# Fitting a minibinder to a cytokinin-activating enzyme

The target is a bacterial cytokinin riboside 5'-monophosphate phosphoribohydrolase, an enzyme of the family that releases cytokinins from their nucleotide precursors.

Target sequence: MRAVTVFCGASPGRGEAYARAADELGAALAEAGLHLVYGGASVGLMGGLADAALRAGGTVTGVIPRAMLPYEIAHPGLTDLHVVPDMHARKALMGELGDAFVTLPGGFGTAEEFFEALTWSQLRLHAKPCVLLDVAGYYRPLLAFLDHAVTEGFVARRDADRIVVTDDPAGVVAALGATRRP

The starting design is a 69-residue minibinder: QSFDDLSPEEAFRRLSPEQRSALRQLARYVKDPDGTGLSDSEAIRLRYLVQGDISQAAYVRILEYAAQQ

Predicted structure:
Amino acid sequence: MRAVTVFCGASPGRGEAYARAADELGAALAEAGLHLVYGGASVGLMGGLADAALRAGGTVTGVIPRAMLPYEIAHPGLTDLHVVPDMHARKALMGELGDAFVTLPGGFGTAEEFFEALTWSQLRLHAKPCVLLDVAGYYRPLLAFLDHAVTEGFVARRDADRIVVTDDPAGVVAALGATRRP
Amino acid sequence: QSFDDLSPEEAFRRLSPEQRSALRQLARYVKDPDGTGLSDSEAIRLRYLVQGDISQAAYVRILEYAAQQ
Repeated sequence: MRAVTVFCGASPGRGEAYARAADELGAALAEAGLHLVYGGASVGLMGGLADAALRAGGTVTGVIPRAMLPYEIAHPGLTDLHVVPDMHARKALMGELGDAFVTLPGGFGTAEEFFEALTWSQLRLHAKPCVLLDVAGYYRPLLAFLDHAVTEGFVARRDADRIVVTDDPAGVVAALGATRRP
Repeated sequence: QSFDDLSPEEAFRRLSPEQRSALRQLARYVKDPDGTGLSDSEAIRLRYLVQGDISQAAYVRILEYAAQQ
């Protein structure tokens, strides 16, 4: 395992816990020698994540859709920046470059990216780990919904069990170390 | 006074001449990315020039104003 794709919000969210987790995750990934792949912006949780990884001596790839260049402030210090034609290309390239997926708190776009990665794993289009970083209980309602979906027969327990859940950035690196490949 | 408190026209005038020029180019890029002659690197640089104490919401309003001029 050489690279990790992180999905997270462009907003910092309420309070300080989300920003601290993004900062800690970025640093932890860099310290573990893992390349960070993310959305490429310099604000919100995305900006904090990238800043922390770079500050810890890590390498970072960002992926930005061309249509968003007039709107988003691309992070100026990235190791690599890919400008892609659209949002579909953004998700596809982010998925291709990472050997694992980690989801920090975020909104609709973050959730969409998380479920796309899960669906591709369910459909056996990849075998990459999917980690959900449940900072301060942010994802408890989502996990309850997924348990309910299993109970109601819409999701197989085996597929739901592919999600690795932790509330600690160090727990993410430990989980990824357990699945590490030479 | 915050950019969020200004009308788009007032906010546009508060920008430096360089920032206004960058914003006009970005407005044209939004409308027709291939027709402006701007590279992706140039669009990134121009966006960076219009940063500062400007929220994303204020920036979008000013960009839309510039696009209508």

The site on the target comprises Arg66, Leu69, Pro70 and Tyr71 in helical structure, the loop residues Glu72, Ile73, Ala74 and Pro76, and the strand residues Leu81 and Val83. The binder meets it with helices 2, 3 and 4. All structures and binding outcomes here come from computation, not from experiment.

Each trial modifies the best design so far, called the parent, and is compared with it. Residues belong to the binder unless identified as the target's.

## Trial 1

Asp40→Arg/Ile44→Val alters helix 3. Asp40 forms a salt bridge with target Arg66 and lies against target Leu69 and Val83, while Ile44 touches target Leu69 and Ala74.

The modelled interaction gets much weaker, with no reliable bound arrangement, and the parent stays. Arginine probably turns an attraction into a repulsion between like charges, and the shorter valine may reach less of the nonpolar surface. Their effects cannot be separated here.

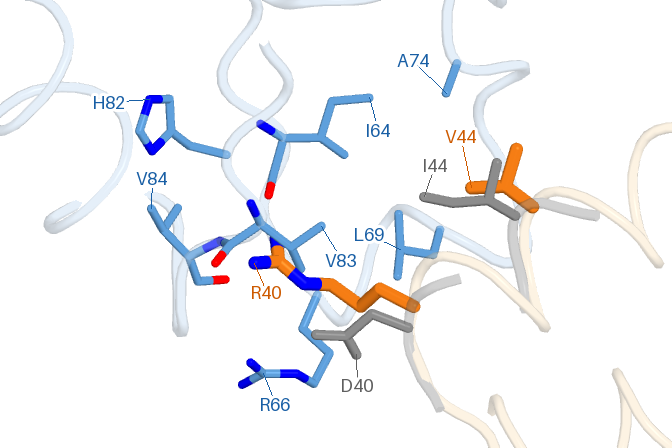
Asp40→Arg/Ile44→Val overlaid on the parent's pose near target Arg66, Leu69, Ala74 and Val83, with old side chains gray, new ones orange and target residues blue. In every panel, a dashed line is a polar contact in that particular model; only those that persist from model to model count as bonds in the text.

## Trial 2

Leu26→Gly/Tyr29→Phe changes two helix 2 residues that rest on target Pro70. Tyr29 also contacts target Arg66.

A large predicted loss follows, and the pair is dropped. The variant has no dependable pose to inspect. Glycine removes the entire leucine side chain, plausibly uncovering the proline ring, whereas phenylalanine removes only a hydroxyl. This trial alone cannot assign the blame.

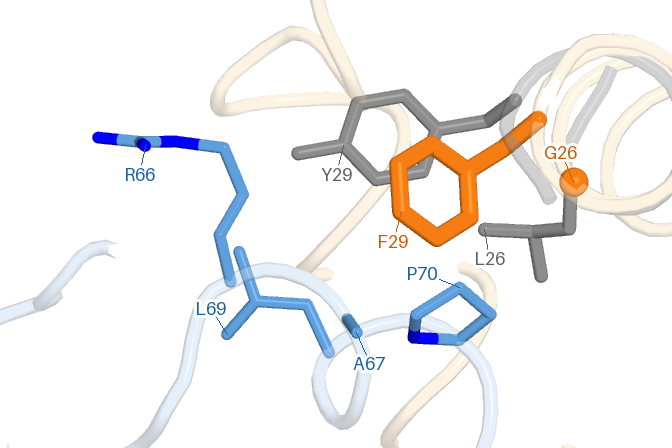
Leu26→Gly/Tyr29→Phe placed on the parent's pose beside target Arg66, Leu69 and Pro70.

## Trial 3

Tyr48→Trp enlarges an aromatic residue in helix 3 that lies against target Ile73.

The substitution is predicted to improve binding, and the variant becomes the parent. Trp48 hydrogen-bonds to the backbone of target Ala74 and packs against target Pro76. Gln51 takes up contact with target Ile73, while Val60 loses its contact with target Tyr71. The indole likely suits this loop because it offers both an NH donor for a backbone carbonyl and a broad face for a proline ring.

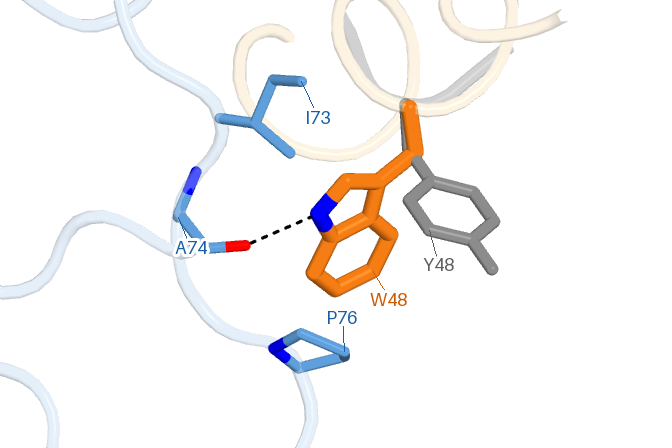
Tyr48→Trp with target Ile73, Ala74 and Pro76.

## Trial 4

Tyr29→Phe/Val30→Ala trims two helix 2 side chains. In the current parent, Tyr29 touches target Arg66 and Pro70 and hydrogen-bonds to that arginine's backbone. Val30 meets target Pro70 and Tyr71.

The modelled interaction gets stronger, so both are carried forward. Phe29 gives up the hydrogen bond but keeps its packing and adds target Leu69, and Ala30 retains both of valine's partners. The smaller residues may let the helix settle more comfortably, though neither can be credited alone. Since phenylalanine is accommodated here, Gly26 becomes the likelier culprit in trial 2.

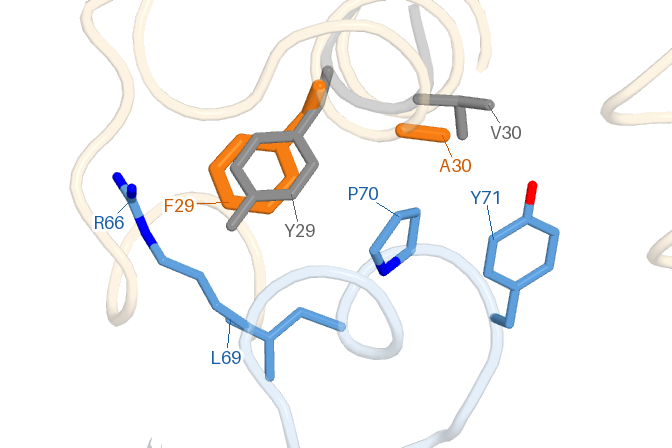
Tyr29→Phe/Val30→Ala facing target Arg66, Leu69, Pro70 and Tyr71.

## Trial 5

Leu26→Met/Tyr59→Trp replaces two residues that contact target Pro70. Tyr59, in helix 4, also hydrogen-bonds to that proline's backbone.

This pair is predicted to impair binding severely and is discarded. No convincing complex emerges. Tryptophan cannot place a donor where the tyrosine hydroxyl sat, and its bulk may crowd the proline. Methionine, though hydrophobic, may also fit less well than branched leucine.

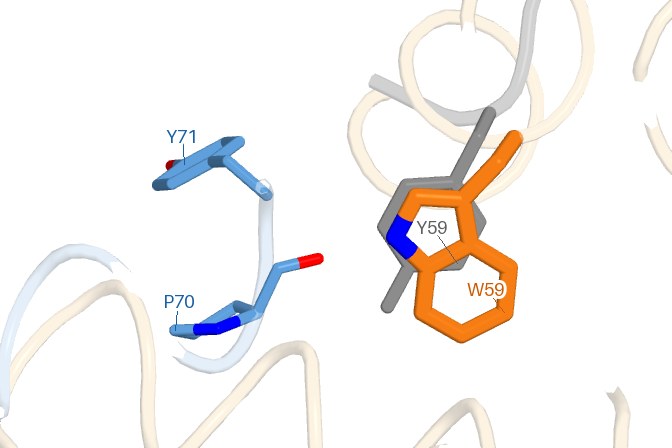
Tyr59→Trp beside target Pro70 and Tyr71.

## Trial 6

Asp34→Pro/Asp40→Arg replaces two aspartates that each form a salt bridge with target Arg66. Asp34 is in the loop after helix 2, and Asp40 also touches target Leu69 and Val83.

The result is a large predicted loss, leaving the parent in place. The binder finds no trustworthy pose, as in the earlier trial containing Arg40. Removing both negative charges and adding a positive one probably makes this region inhospitable to the target's arginine, and proline may also distort the loop.

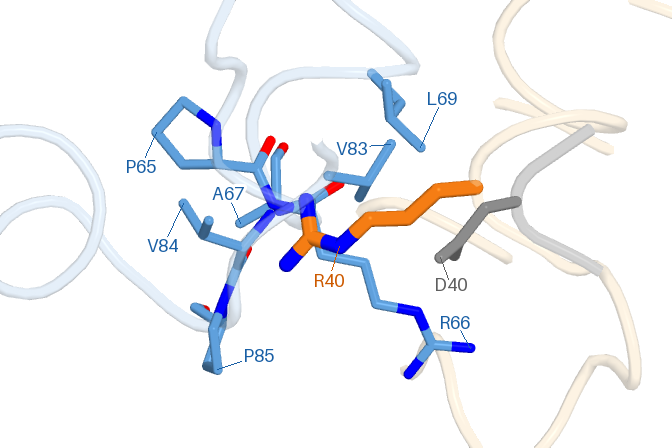
Asp40→Arg overlaid on the parent's pose near target Arg66, Leu69 and Val83.

## Trial 7

Gly52→Pro falls in the loop after helix 3, at a position with no consistent target contact.

The modelled interaction gets weaker, and glycine is retained. Pro52 makes no lasting contact either, and Trp48 actually adds one with target Ile73, so the contacts do not explain the result. Proline may restrict a turn that relies on glycine's backbone freedom.

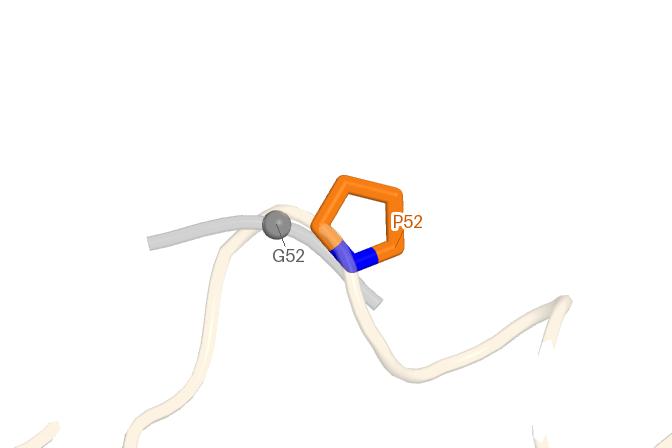
Gly52→Pro, with no target residue near enough to draw.

## Trial 8

Ala27→Gly/Ala43→Val shrinks one alanine and enlarges another. Ala27, in helix 2, has no regular target partner, while Ala43, in helix 3, touches target Leu69.

The pair brings a predicted gain and joins the parent. Val43 reaches target Pro70 as well as Leu69, and Gly27 stays off the interface. The backbone of Pro33 gains a hydrogen bond to target Arg66, while Phe29 loses contact with target Leu69. Valine filling a small nonpolar space is a plausible explanation, but a contribution from glycine cannot be excluded.

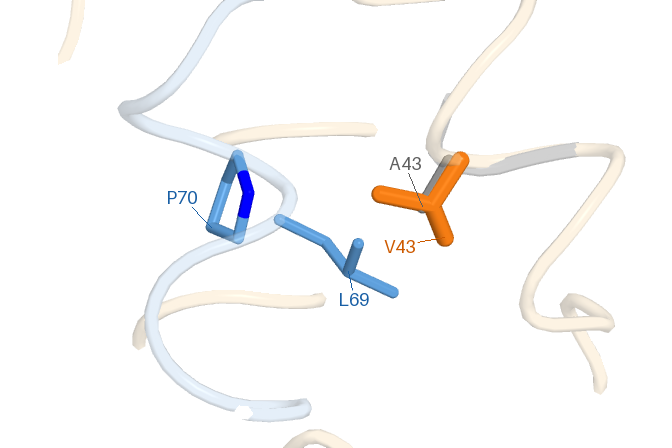
Ala43→Val next to target Leu69 and Pro70.

## Trial 9

Phe29→Lys/Ala30→Gly revisits helix 2, where Phe29 lies against target Arg66 and Pro70, and Ala30 against target Pro70 and Tyr71.

Predicted binding is badly impaired, and neither change is kept. The model cannot place the binder with confidence. Lysine exchanges an aromatic face for a positive charge near the target's arginine, and glycine removes the last side-chain carbon at position 30. Together they probably strip away too much nonpolar packing.

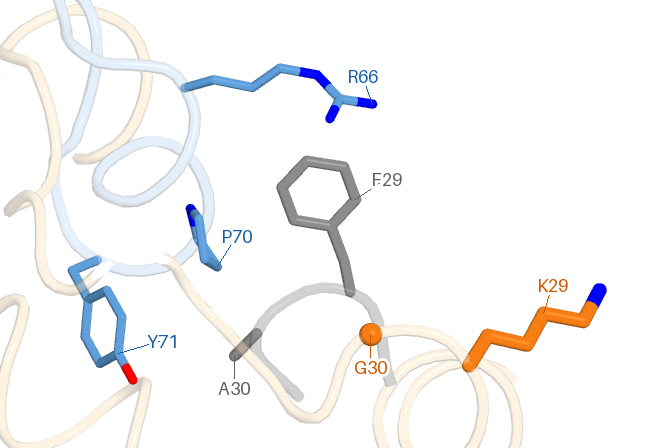
Phe29→Lys/Ala30→Gly placed on the parent's pose near target Arg66, Pro70 and Tyr71.

## Trial 10

Ile54→Gly removes a side chain from the loop leading into helix 4. The isoleucine has no persistent contact with the target.

The modelled interaction gets far weaker, so the parent stands. Gly54 also lacks target contacts, yet the binder's pose shifts. Isoleucine may help hold the binder's own helices in position, which would let it support the interface indirectly.

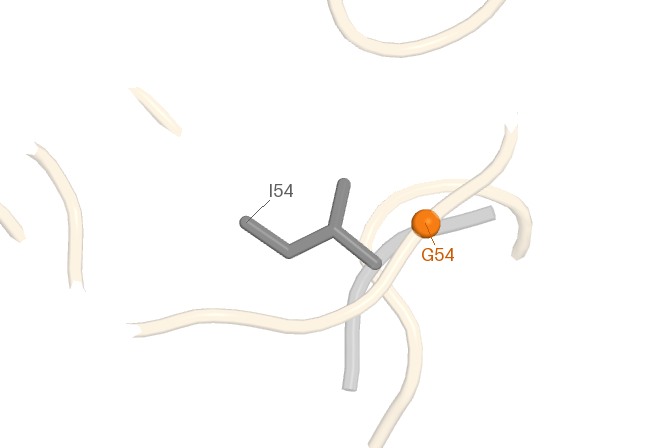
Ile54→Gly with the parent overlaid on the variant's pose and no target residue in drawing range.

## Trial 11

Leu49→Lys/Ala67→Glu introduces charges into the binder's helices 3 and 4. Neither original residue regularly touches the target.

Predicted binding is essentially unchanged, and the parent is retained. The new side chains also stay clear of the target, and their charges can presumably be accommodated in solvent.

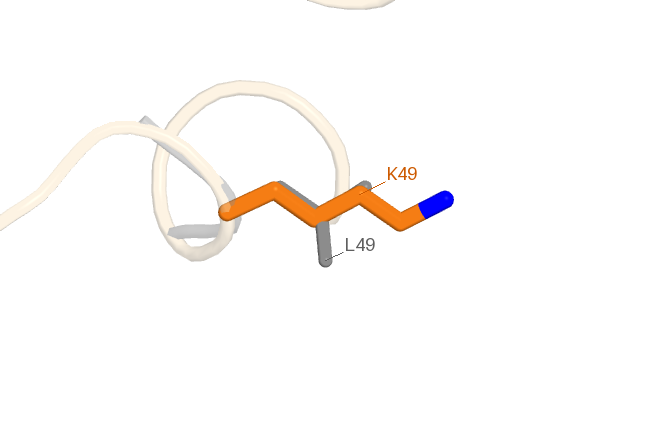
Leu49→Lys, with no target residue close enough to show.

## Trial 12

Val43→His/Ile44→Leu changes neighbors in helix 3. Both touch target Leu69, with Val43 also meeting target Pro70 and Ile44 meeting target Ala74.

The predicted loss is large, and the pair is set aside. There is no credible pose from which to read contacts. Histidine may be too bulky and polar for a space that accepts alanine or valine. Leucine matches isoleucine in size but branches differently, which could also spoil the fit.

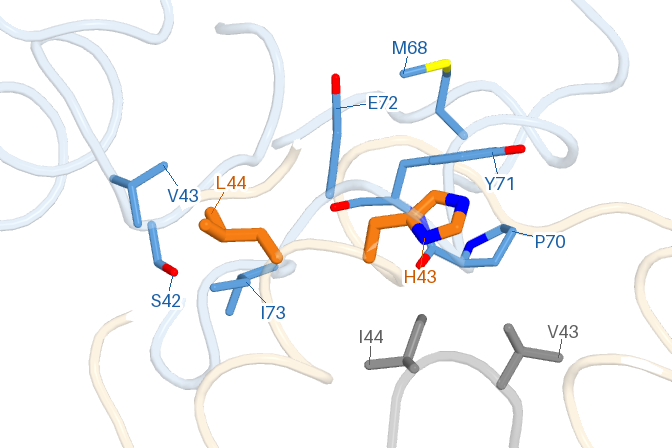
Val43→His/Ile44→Leu overlaid on the parent's pose near target Pro70, Tyr71, Glu72 and Ile73.

## Trial 13

Val43→Glu/Val60→Asn makes two valines polar. Val43 sits against target Leu69 and Pro70, and Val60, in helix 4, is back in contact with target Tyr71 in this parent.

These substitutions are predicted to impair binding greatly, and both valines stay. The bound arrangement becomes uncertain. Burying a carboxylate against leucine and proline would cost it favorable contacts with water, and asparagine is probably a poorer partner than valine for the tyrosine ring.

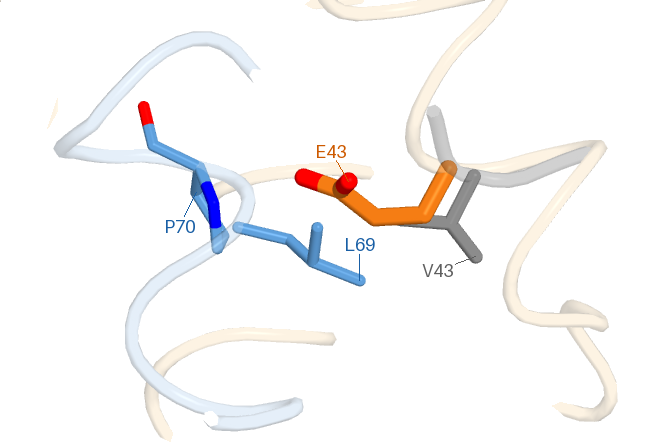
Val43→Glu beside target Leu69 and Pro70.

## Trial 14

Lys31→Arg exchanges one positive residue for another in helix 2, where lysine has no stable target contact.

The modelled interaction stays about the same, and the substitution is not adopted. Arginine finds no target partner either, as might be expected of a conservative change off the binding face.

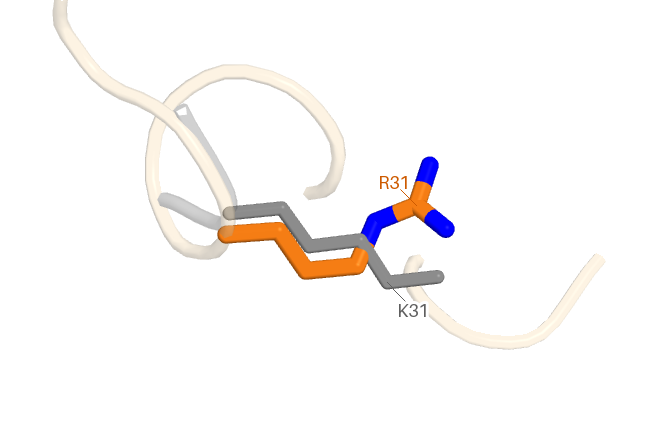
Lys31→Arg, with no target residue within drawing distance.

## Trial 15

Arg47→Tyr/Tyr59→Leu replaces two residues that hydrogen-bond to the target's backbone. Arg47, in helix 3, bonds to target Tyr71 and lies against target Ile73. Tyr59 both bonds to and packs against target Pro70.

A large predicted loss leaves the parent unchanged. No well-defined complex is obtained. Leucine has no side-chain donor, and tyrosine is unlikely to reproduce arginine's reach and geometry, so both hydrogen bonds are probably forfeited. Their separate importance remains unknown.

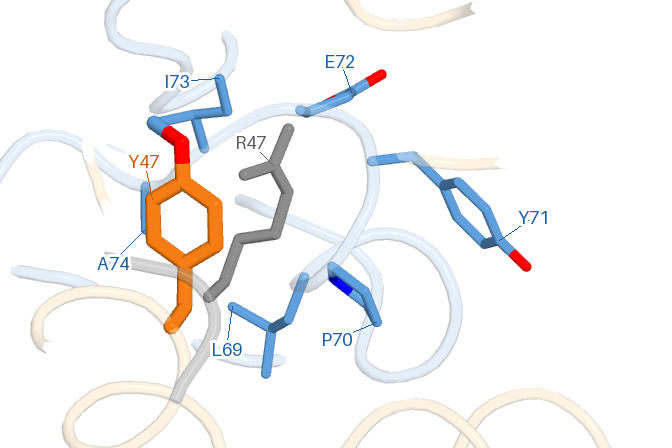
Arg47→Tyr near target Pro70, Tyr71 and Ile73.

## Trial 16

Leu46→Phe puts an aromatic ring at a helix 3 position with no sustained target contact.

There is no clear predicted gain or loss, so leucine remains. Phe46 does not engage the target, and Asp40 loses its packing against target Arg66 while keeping the salt bridge. The binder apparently has room for the larger side chain.

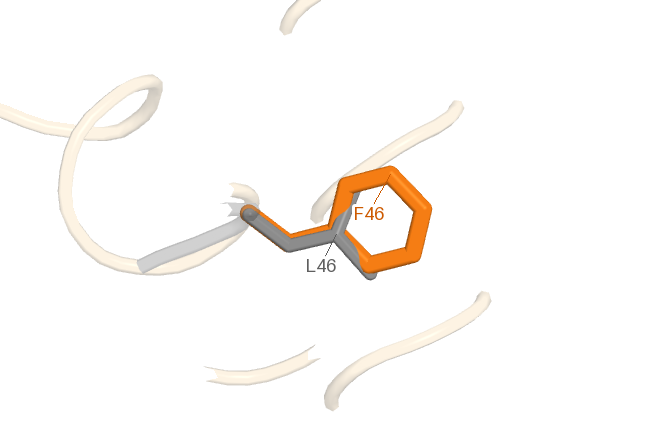
Leu46→Phe, with no target residue near enough to appear.

## Trial 17

Asp40→Val/Ile44→Leu returns to helix 3. Asp40 pairs with target Arg66 and touches target Leu69 and Val83, while Ile44 contacts target Leu69 and Ala74.

The modelled interaction gets much weaker, and the variant is rejected. Val40 keeps the two nonpolar contacts but loses the arginine, and Leu44 only grazes target Leu69, Ala74 and Leu81. Phe29 regains target Leu69, but Val43 loses target Pro70 and Gln51 loses target Ile73. The missing salt bridge and looser packing could both contribute.

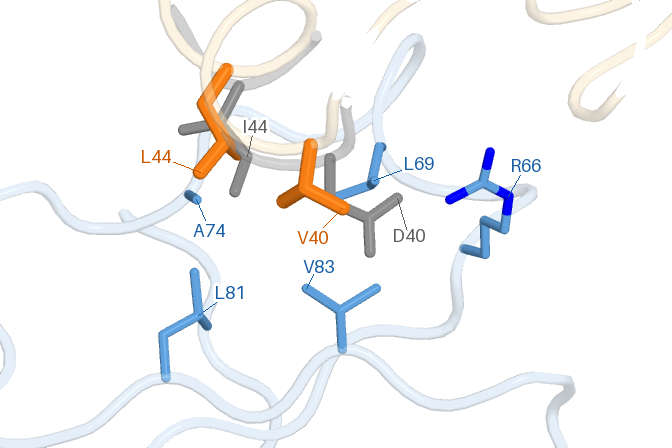
Asp40→Val/Ile44→Leu among target Arg66, Leu69, Ala74, Leu81 and Val83.

## Trial 18

Asp34→Tyr/Gln51→Asn changes two loop residues. Asp34 makes a salt bridge with target Arg66, and Gln51 rests against target Ile73.

The pair is predicted to impair binding sharply and is not kept. Tyr34 packs against target Arg66 without pairing with its charge, Asn51 still touches target Ile73, and the backbone of Leu38 gains a hydrogen bond to the arginine. The lost salt bridge is the likeliest cause, although the shorter side chain at position 51 may share responsibility.

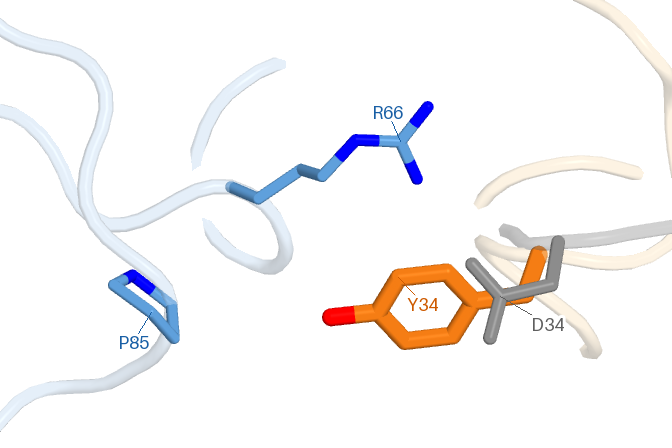
Asp34→Tyr with target Arg66 and Pro85.

## The final design

The best design is the one produced in trial 8, carrying Ala27→Gly/Tyr29→Phe/Val30→Ala/Ala43→Val/Tyr48→Trp. Its predicted binding is far stronger than that of the starting design, and its interface is modelled with confidence.

Final sequence: QSFDDLSPEEAFRRLSPEQRSALRQLGRFAKDPDGTGLSDSEVIRLRWLVQGDISQAAYVRILEYAAQQ

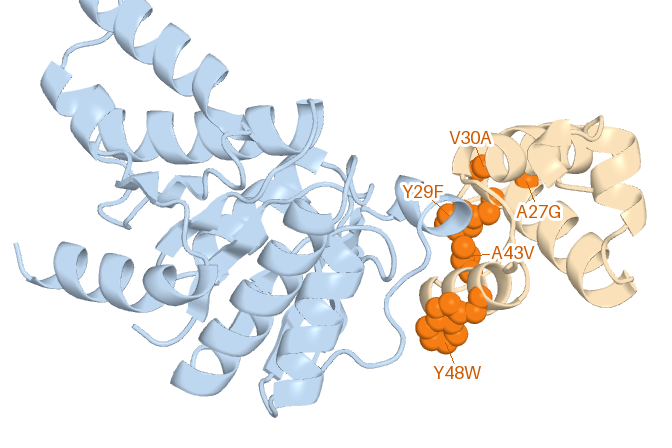
The final complex, with the target pale blue, the binder pale orange and side chains that differ from the start as orange spheres.

## What this target wants from a binder

The predictions favor close nonpolar packing around target Leu69, Pro70 and Tyr71. Leu26, aromatic Phe29 and small Ala30 supply it from helix 2, Val43 and Ile44 from helix 3, and Val60 and Leu63 from helix 4. Shape appears to matter along with hydrophobicity, and compact nonpolar residues are favored at positions 30 and 43.

Around this patch, the models favor acidic residues at positions 34 and 40 to pair with target Arg66, which also bonds to the backbone of Pro33. They favor donors for the target's backbone too: Tyr59 for target Pro70, Arg47 for target Tyr71 and Trp48 for target Ala74. Trp48 also covers target Pro76 and is the only predicted gain traced to a single substitution, while Arg47 and Gln51 cover target Ile73.

The predictions argue against removing either aspartate, bringing positive charge near target Arg66, putting polar groups or glycine into the nonpolar patch, and replacing the backbone-binding donors at positions 47 and 59. These warnings rest on paired substitutions, so they are less certain for any one position. Away from the interface, positions 31, 46, 49 and 67 tolerate the changes tried, but the models favor leaving Gly52 and Ile54 intact, probably because they help maintain the binder's shape.